# Minibinder mutations against a Verrucomicrobiales acylphosphatase

Target, an acylphosphatase from a Verrucomicrobiales bacterium: MTKRIHVYFSGHVQGIGFRYSVKQLSLEFEVTGWVKNLPDGRVEMVAEGVNSELEAFQSAIPDAGLRRFIHKTDSNWSQGTGEFKGFEIVR

Starting design, an 82-residue minibinder: MSVFERLVEYLQREIQRMSSPELREKIERQIERVREYLAVQRAALAEEGEGGEAAMAAIEAAAAGRLYRRFLQLKAEHERQQ

Co-folded model of the target and the binder:
Amino acid sequence: MTKRIHVYFSGHVQGIGFRYSVKQLSLEFEVTGWVKNLPDGRVEMVAEGVNSELEAFQSAIPDAGLRRFIHKTDSNWSQGTGEFKGFEIVR
Amino acid sequence: MSVFERLVEYLQREIQRMSSPELREKIERQIERVREYLAVQRAALAEEGEGGEAAMAAIEAAAAGRLYRRFLQLKAEHERQQ
């Protein structure tokens, strides 16, 4: 079953290569979706995949060299749509 | 030899003893995904000098830990389906 997570990262998360790190980390997982900077200084991510892939992906993000920049993570689960083909950085 | 490469050698021996081609393929695919990720991280951090080396070591150690946990998870899931 394809699920979706919608995640907001707060902290010193822009201007440090955060989106690039998340995109590269996604290579380890069978996930699709996107990551982008928000005007309010947060990073927003949407990812789809099976539940175990999404859990592993989300848990791995701090350990990809990003932990010291993340002050808060807000996530919400929902049903996936299958609409994404890869995992991309969006503007 | 790095922790990651030692783990890969161990996993490759373990999958050769497995009777399920499907399980072996899943584990091999996961190894290659992690290898690809580490190769990209290494290339990116090579431009950052000494700080990049420490960061790369931490990234590699974390990826090895994730790979081992995924290996155990895949084995357990396969055994439950028997």

The site centered on the target's Q24 to E30, where a helix runs into a loop, and extended to E53 and A60. It mixed acidic side chains with nonpolar ones such as L25 and L27. The binder faced it with its second and third helices.

All structures and binding effects here were computed, not measured. Each mutant was compared with the template, the best design up to that point.

## 1. Positions 33 and 41

The predicted effect of R to Q at position 33 and Q to E at position 41 was to weaken binding greatly. The binder's R33 had lain against the target's E28 and formed a salt bridge with its E30, while Q41 only grazed the target's Q24. The mutant could not be placed reliably. Removing a positive charge and adding a negative one plausibly suited this acidic site poorly.

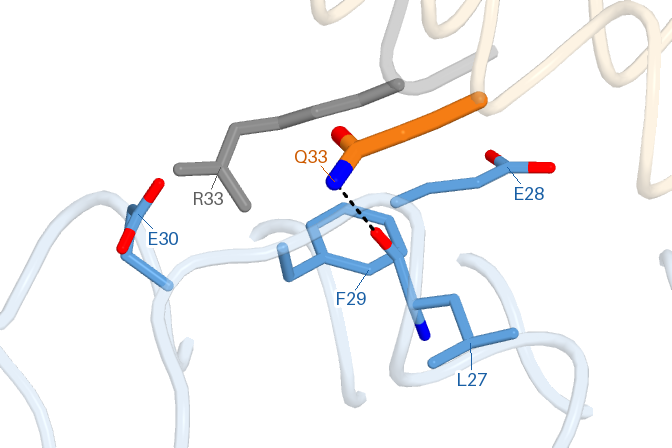
R to Q at position 33 beside the target's L27 to E30, with the old side chain gray, the new one orange and target residues blue. The close-ups each come from a single predicted structure, whose polar contacts are dashed; the discussion ignores those that don't recur across predictions.

## 2. Positions 30 and 33

With Q to E at position 30 and R to W at position 33, the binder was predicted to hold the target far less firmly. The binder's Q30 had hydrogen-bonded to the backbone of the target's E28. Glutamate lacks glutamine's amide donor, and tryptophan cannot replace R33's salt bridge. Either could have been responsible, as no dependable complex emerged.

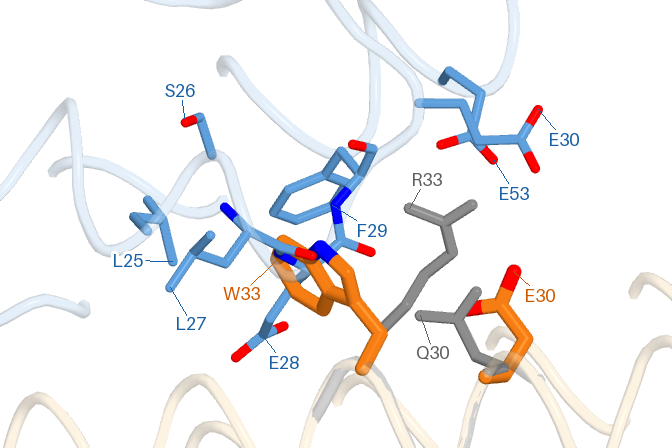
Q to E at position 30 and R to W at position 33, overlaid on the template's pose near the target's L25 to E30 and E53.

## 3. Positions 33 and 66

The sequence containing R to K at position 33 and R to E at position 66 bound much more loosely in the prediction, with no trustworthy pose. The binder's R66 had paired with the target's E28 and rested against its A60. Lysine preserved the charge at 33, but glutamate at 66 would be expected to repel E28.

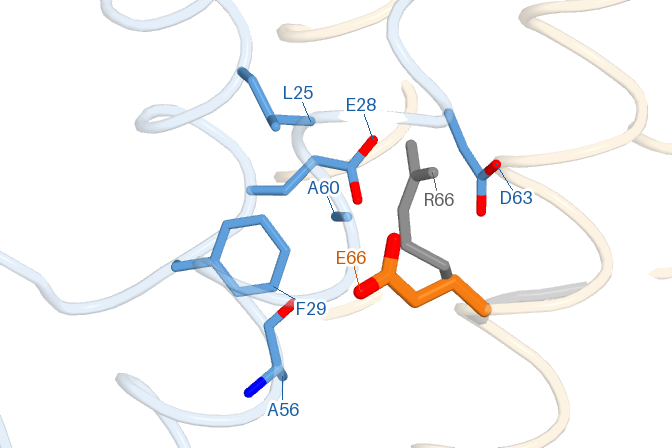
R to E at position 66, overlaid on the template's pose near the target's L25, E28, F29 and A60.

## 4. Positions 30 and 62

Q to R at position 30 and A to Q at position 62 made predicted binding much stronger. The binder's R30 kept the hydrogen bond to the target's E28 backbone and added a salt bridge to E53. Q62, like the alanine before it, only brushed the target's D63. The binder's R70 gained a hydrogen bond to the target's S52, and R33 gained contact with F29 while losing its bridge to E30.

The new charge pair was the likeliest source of the gain, although the mutations were not separated. This mutant became the template.

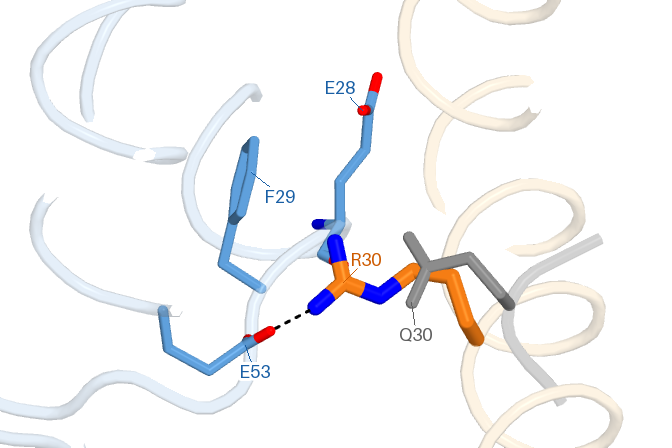
Q to R at position 30 beside the target's E28, F29 and E53.

## 5. Position 30

What R to G at position 30 did to modelled binding was weaken it sharply, leaving the binder's placement uncertain. Glycine has no side chain to reach the target's E53 or the E28 backbone, and it also tends to destabilize a helix.

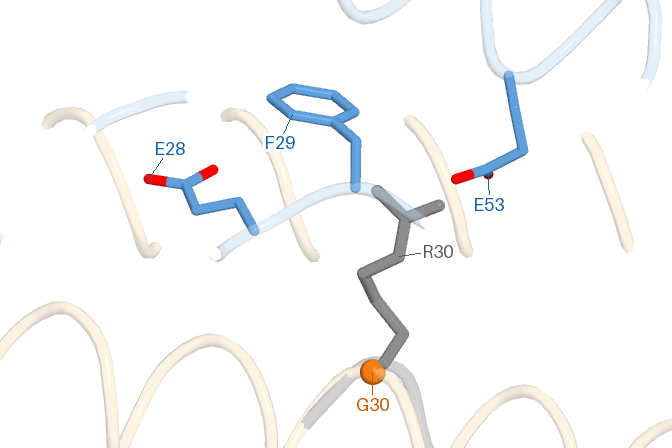
R to G at position 30, overlaid on the template's pose near the target's E28, F29 and E53.

## 6. Position 30

With R to N at position 30, the binder's computed hold was far less firm, and no reliable pose was found. Asparagine can donate hydrogen bonds, but it is neutral and shorter than either arginine or the original glutamine. Reaching the target's E28 backbone and E53 probably required a longer side chain. The template kept R30.

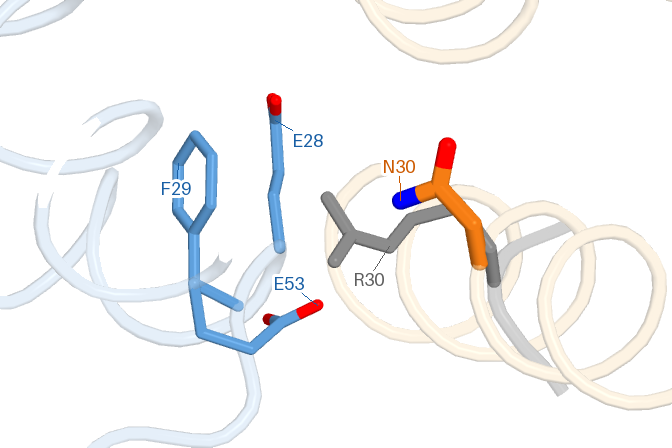
R to N at position 30 beside the target's E28, F29 and E53.

## 7. Position 41

The sequence containing Q to M at position 41 was predicted to bind more tightly. Glutamine had scarcely reached the target's Q24, whereas methionine settled against it, probably because a flexible nonpolar chain fitted this end of the second helix better.

The binder's V40, A44 and Q62 also gained contact with the target's Q24, Y20 and D63, respectively. In exchange, R30 and R70 lost their hydrogen bonds to the target's E28 backbone and S52, and Y37 drew away from E28. M41 was carried into the template.

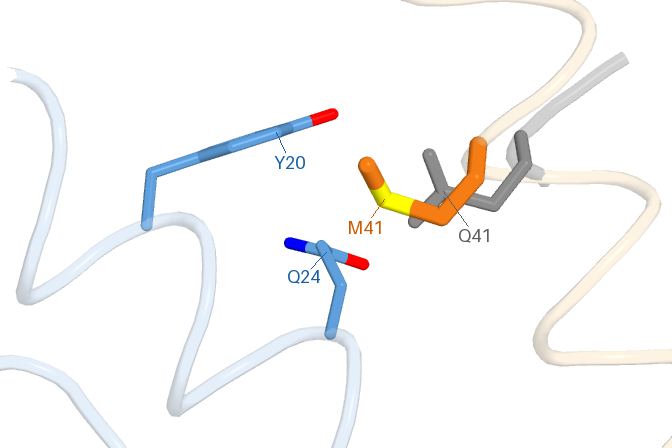
Q to M at position 41 beside the target's Y20 and Q24.

## 8. Positions 33 and 36

R to F at position 33 and E to D at position 36 made predicted binding much weaker. In this template, the binder's R33 hydrogen-bonded to the backbone of the target's L27 and F29 and lay along E28 to E30, while E36 leaned on L27. Phenylalanine cannot make those bonds, and the shorter aspartate might have fallen short of L27. The mutant had no convincing pose in which to check either idea.

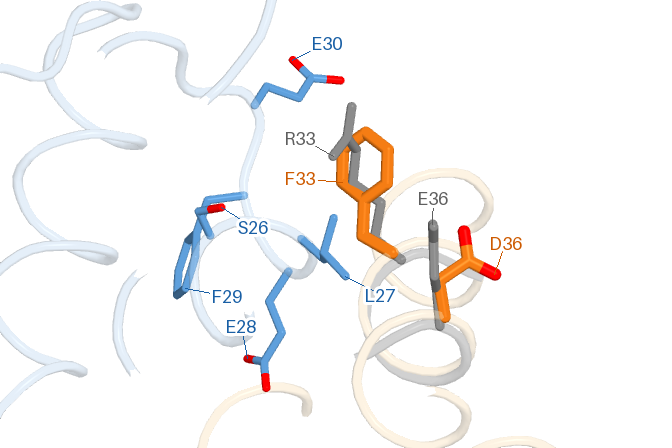
R to F at position 33 and E to D at position 36 beside the target's S26 to E30.

## 9. Position 33

On its own, R to F at position 33 was also predicted to weaken binding greatly. The ring lay against the target's L27 through E30, but the backbone hydrogen bonds were gone. The binder's Y37 and R70 picked up the target's E28 and A56, while Q62 lost D63. Covering the same surface was apparently no substitute for arginine's hydrogen bonds and charge.

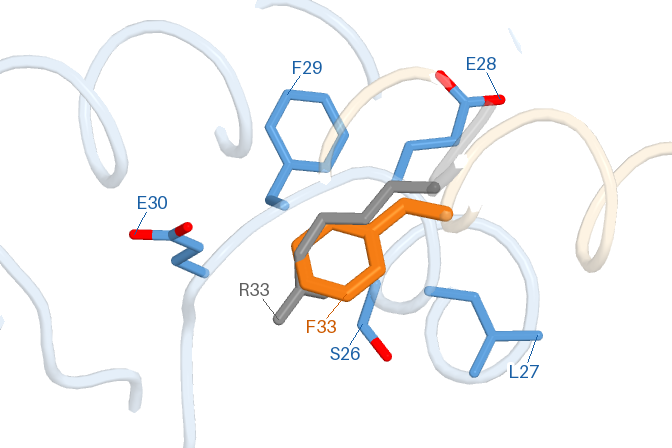
R to F at position 33 beside the target's S26 to E30.

## 10. Position 33

With R to Y at position 33, the binder held the target far less firmly in the model. Tyrosine touched the target's E28 and hydrogen-bonded to its E30, but did not replace the bonds to the L27 and F29 backbone. The binder's R30 and Y37 regained contacts with E28, while A44 and Q62 lost Y20 and D63. As with phenylalanine, a neutral ring seemed a poor match for the acidic end of the target's helix, and R33 stayed.

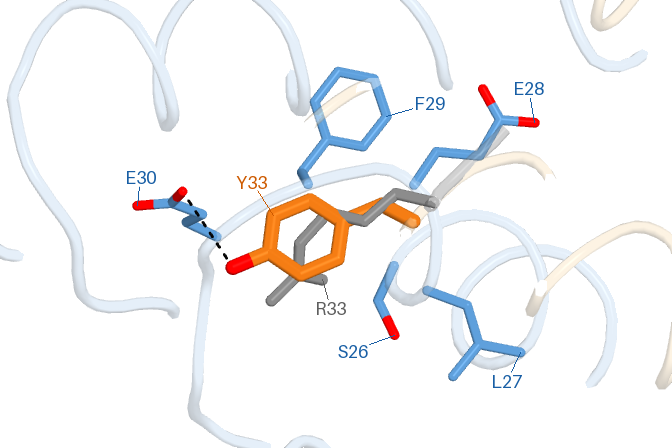
R to Y at position 33 beside the target's S26 to E30.

## 11. Positions 63 and 66

The sequence containing A to P at position 63 and R to L at position 66 was computed to bind much more loosely, without a credible pose. The binder's A63 had just skimmed the target's E28, and proline there could have distorted the third helix. Leucine, meanwhile, could not reproduce R66's salt bridge to E28.

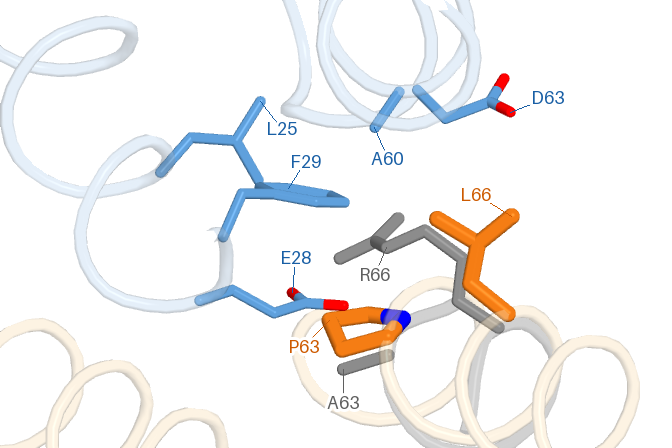
A to P at position 63 and R to L at position 66, overlaid on the template's pose near the target's L25, E28, F29 and A60.

## 12. Positions 30 and 66

R to K at both positions 30 and 66 made predicted binding far weaker, and the complex could not be modelled with confidence. The arginines had bridged to the target's E53 and E28, respectively. Since lysine kept both charges, arginine's greater reach or broader hydrogen-bonding group probably mattered in at least one place.

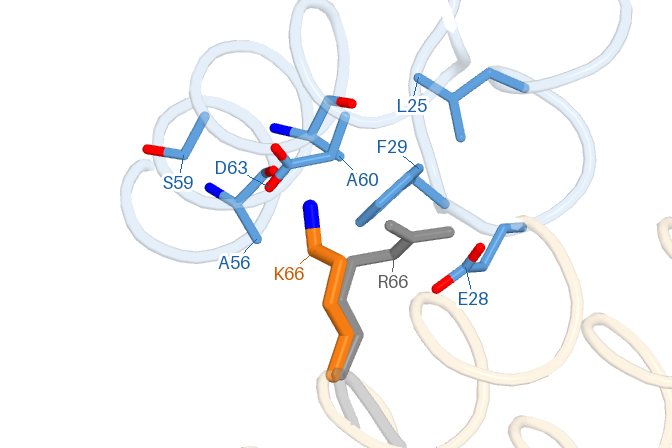
R to K at position 66, overlaid on the template's pose near the target's L25, E28, F29 and A60.

## 13. Positions 30 and 44

The modelled effect of R to W at position 30 and A to I at position 44 was a large loss of binding, and the binder shifted on the target. W30 made no lasting contact in place of the bridge to the target's E53, and I44 met G17 instead of Y20. The binder's Y37 and V40 found A64 and Y20, but R29 lost its bridge to the target's E30 and R33 its hydrogen bond to F29. Either the missing charge or the added bulk could have driven the move.

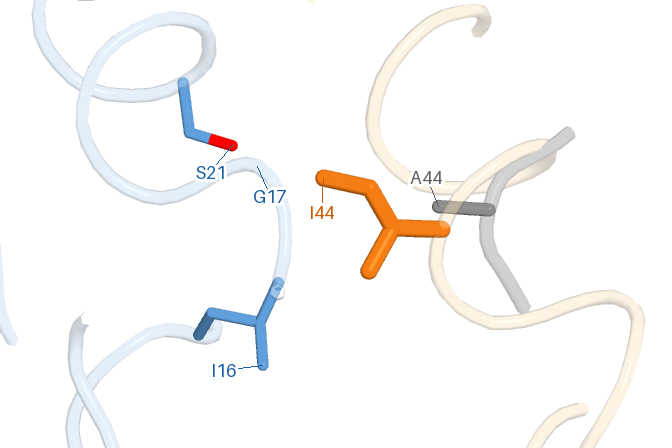
A to I at position 44, with the template laid onto the mutant's pose near the target's I16, G17 and S21.

## 14. Position 44

With A to V at position 44, the binder was predicted to hold the target less firmly. Valine still touched the target's Y20, the binder's R29 added contact with E30, and R70 recovered its hydrogen bond to S52, so the contacts did not explain the decline. One possibility was that a β-branched residue suited the helix less well than alanine, which was retained.

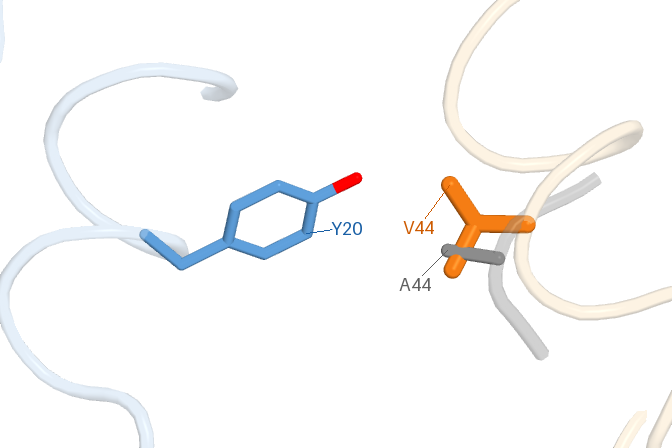
A to V at position 44 beside the target's Y20.

## 15. Positions 37 and 55

The sequence containing Y to R at position 37 and A to P at position 55 bound much more loosely in the model. R37 kept tyrosine's contacts with the target's Q24 and L25, reached L27 and formed a salt bridge with E28. The binder's R30 and R70 also regained hydrogen bonds, but V40, A44 and Q62 lost the target's Q24, Y20 and D63.

Position 55 stayed off the interface, though proline could have disturbed the third helix. The loss therefore could not be assigned to R37 alone.

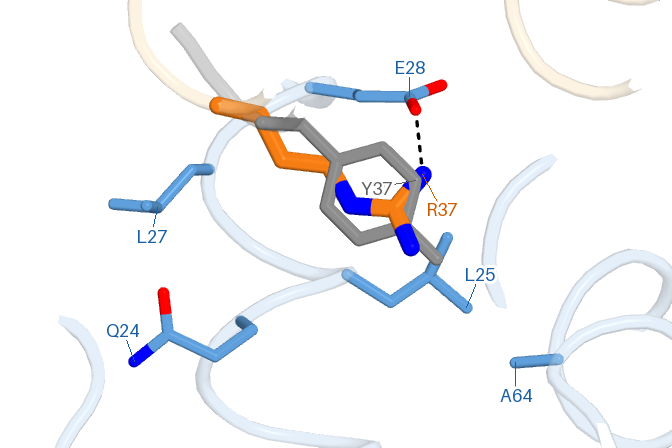
Y to R at position 37 beside the target's Q24, L25, L27, E28 and A64.

## 16. Position 63

A to L at position 63 made computed binding much weaker, with no dependable placement. The binder's alanine had sat at the very edge of contact with the target's E28, the partner of R66. Leucine may have crowded that charge pair, suggesting that a light contact did not mean spare room.

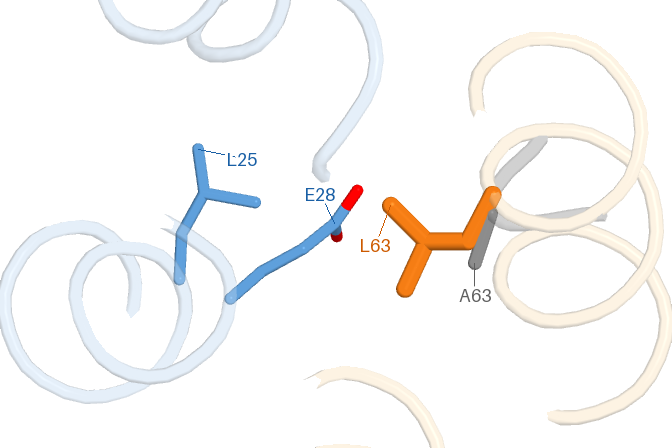
A to L at position 63, overlaid on the template's pose near the target's L25 and E28.

## 17. Positions 59 and 81

What I to L at position 59 and Q to R at position 81 did to predicted binding was strengthen it. The binder's I59 had made no consistent contact, whereas leucine, which branches farther from the backbone, reached the target's A64. M41 also gained the target's Y20.

Position 81 stayed clear of the target before and after. L59 offered the more direct explanation, but an effect of the added positive charge was not excluded. Both mutations entered the template.

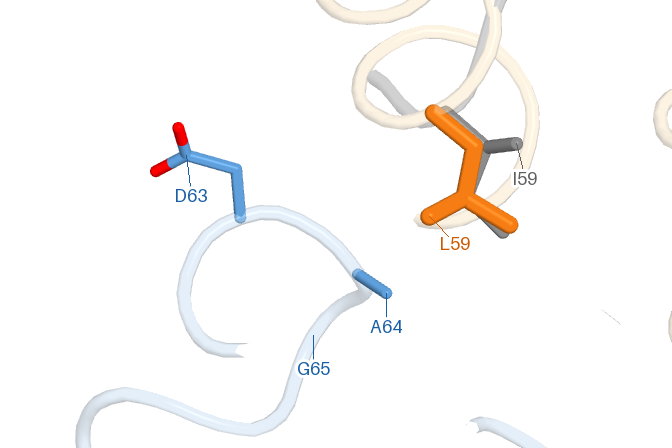
I to L at position 59 beside the target's D63, A64 and G65.

## 18. Positions 29 and 66

With R to K at position 29 and R to M at position 66, the binder's predicted hold was far less firm, and its position was unresolved. The binder's R29 had bridged to the target's E30, which lysine might still have done. Methionine had no charge to pair with the target's E28, making it the stronger suspect.

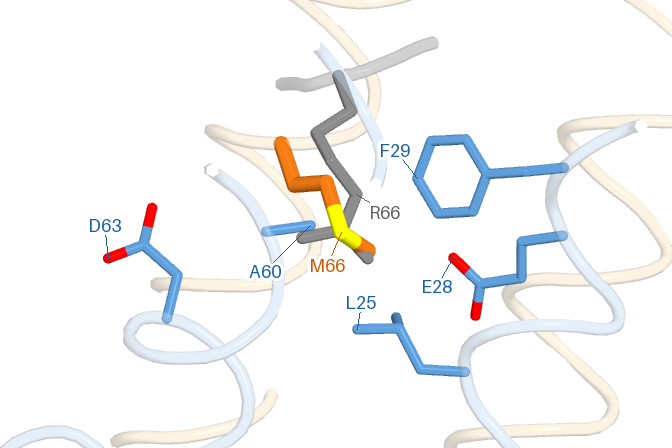
R to M at position 66, overlaid on the template's pose near the target's L25, E28, F29 and A60.

## What the predictions favored

The best design was mutant 17: MSVFERLVEYLQREIQRMSSPELREKIERRIERVREYLAVMRAALAEEGEGGEAAMAALEAQAAGRLYRRFLQLKAEHERRQ

It carried R30, M41, L59, Q62 and R81. Its interface was modelled with confidence, and its predicted binding was much stronger than that of the starting design.

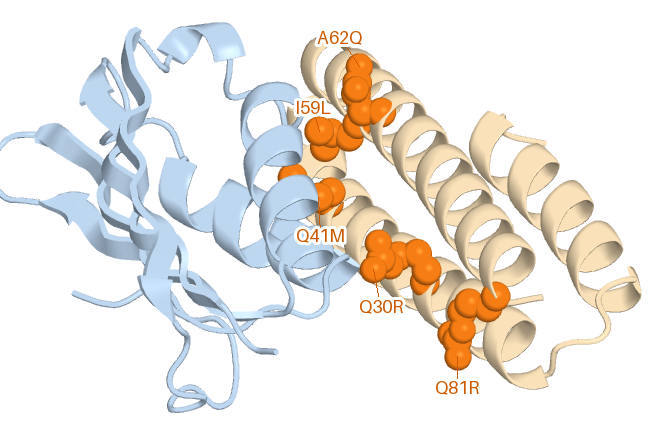
The final complex, with the target pale blue, the binder pale orange and the side chains that differ from the start as orange spheres.

The predictions favored arginines facing the target's glutamates: R29 with E30, R66 with E28, and R30 and R70 with E53. The binder's R33 supplied hydrogen bonds to the backbone of the target's L27 and F29. Single mutations supported arginine at 30 and 33. Every mutant that replaced R66 fared much worse, but each carried a second mutation, as did the only one replacing R29. R70 was never varied.

Beside these polar contacts, the models favored close, largely nonpolar packing. The binder's V34, E36, Y37 and V40 covered the target's Q24, L25, L27 and E28, while flexible M41 met Y20 and Q24. L59 and Q62 reached the target's A64 and D63, though neither was tested alone. Small side chains were preferred at binder positions 44 and 63.

The changes to avoid, by these predictions, were short side chains at 30, aromatic rings at 33 and added bulk at 44 or 63. New acidic residues at the interface, lysines in place of arginines and prolines in the third helix also looked unfavorable, although each appeared only in double mutants.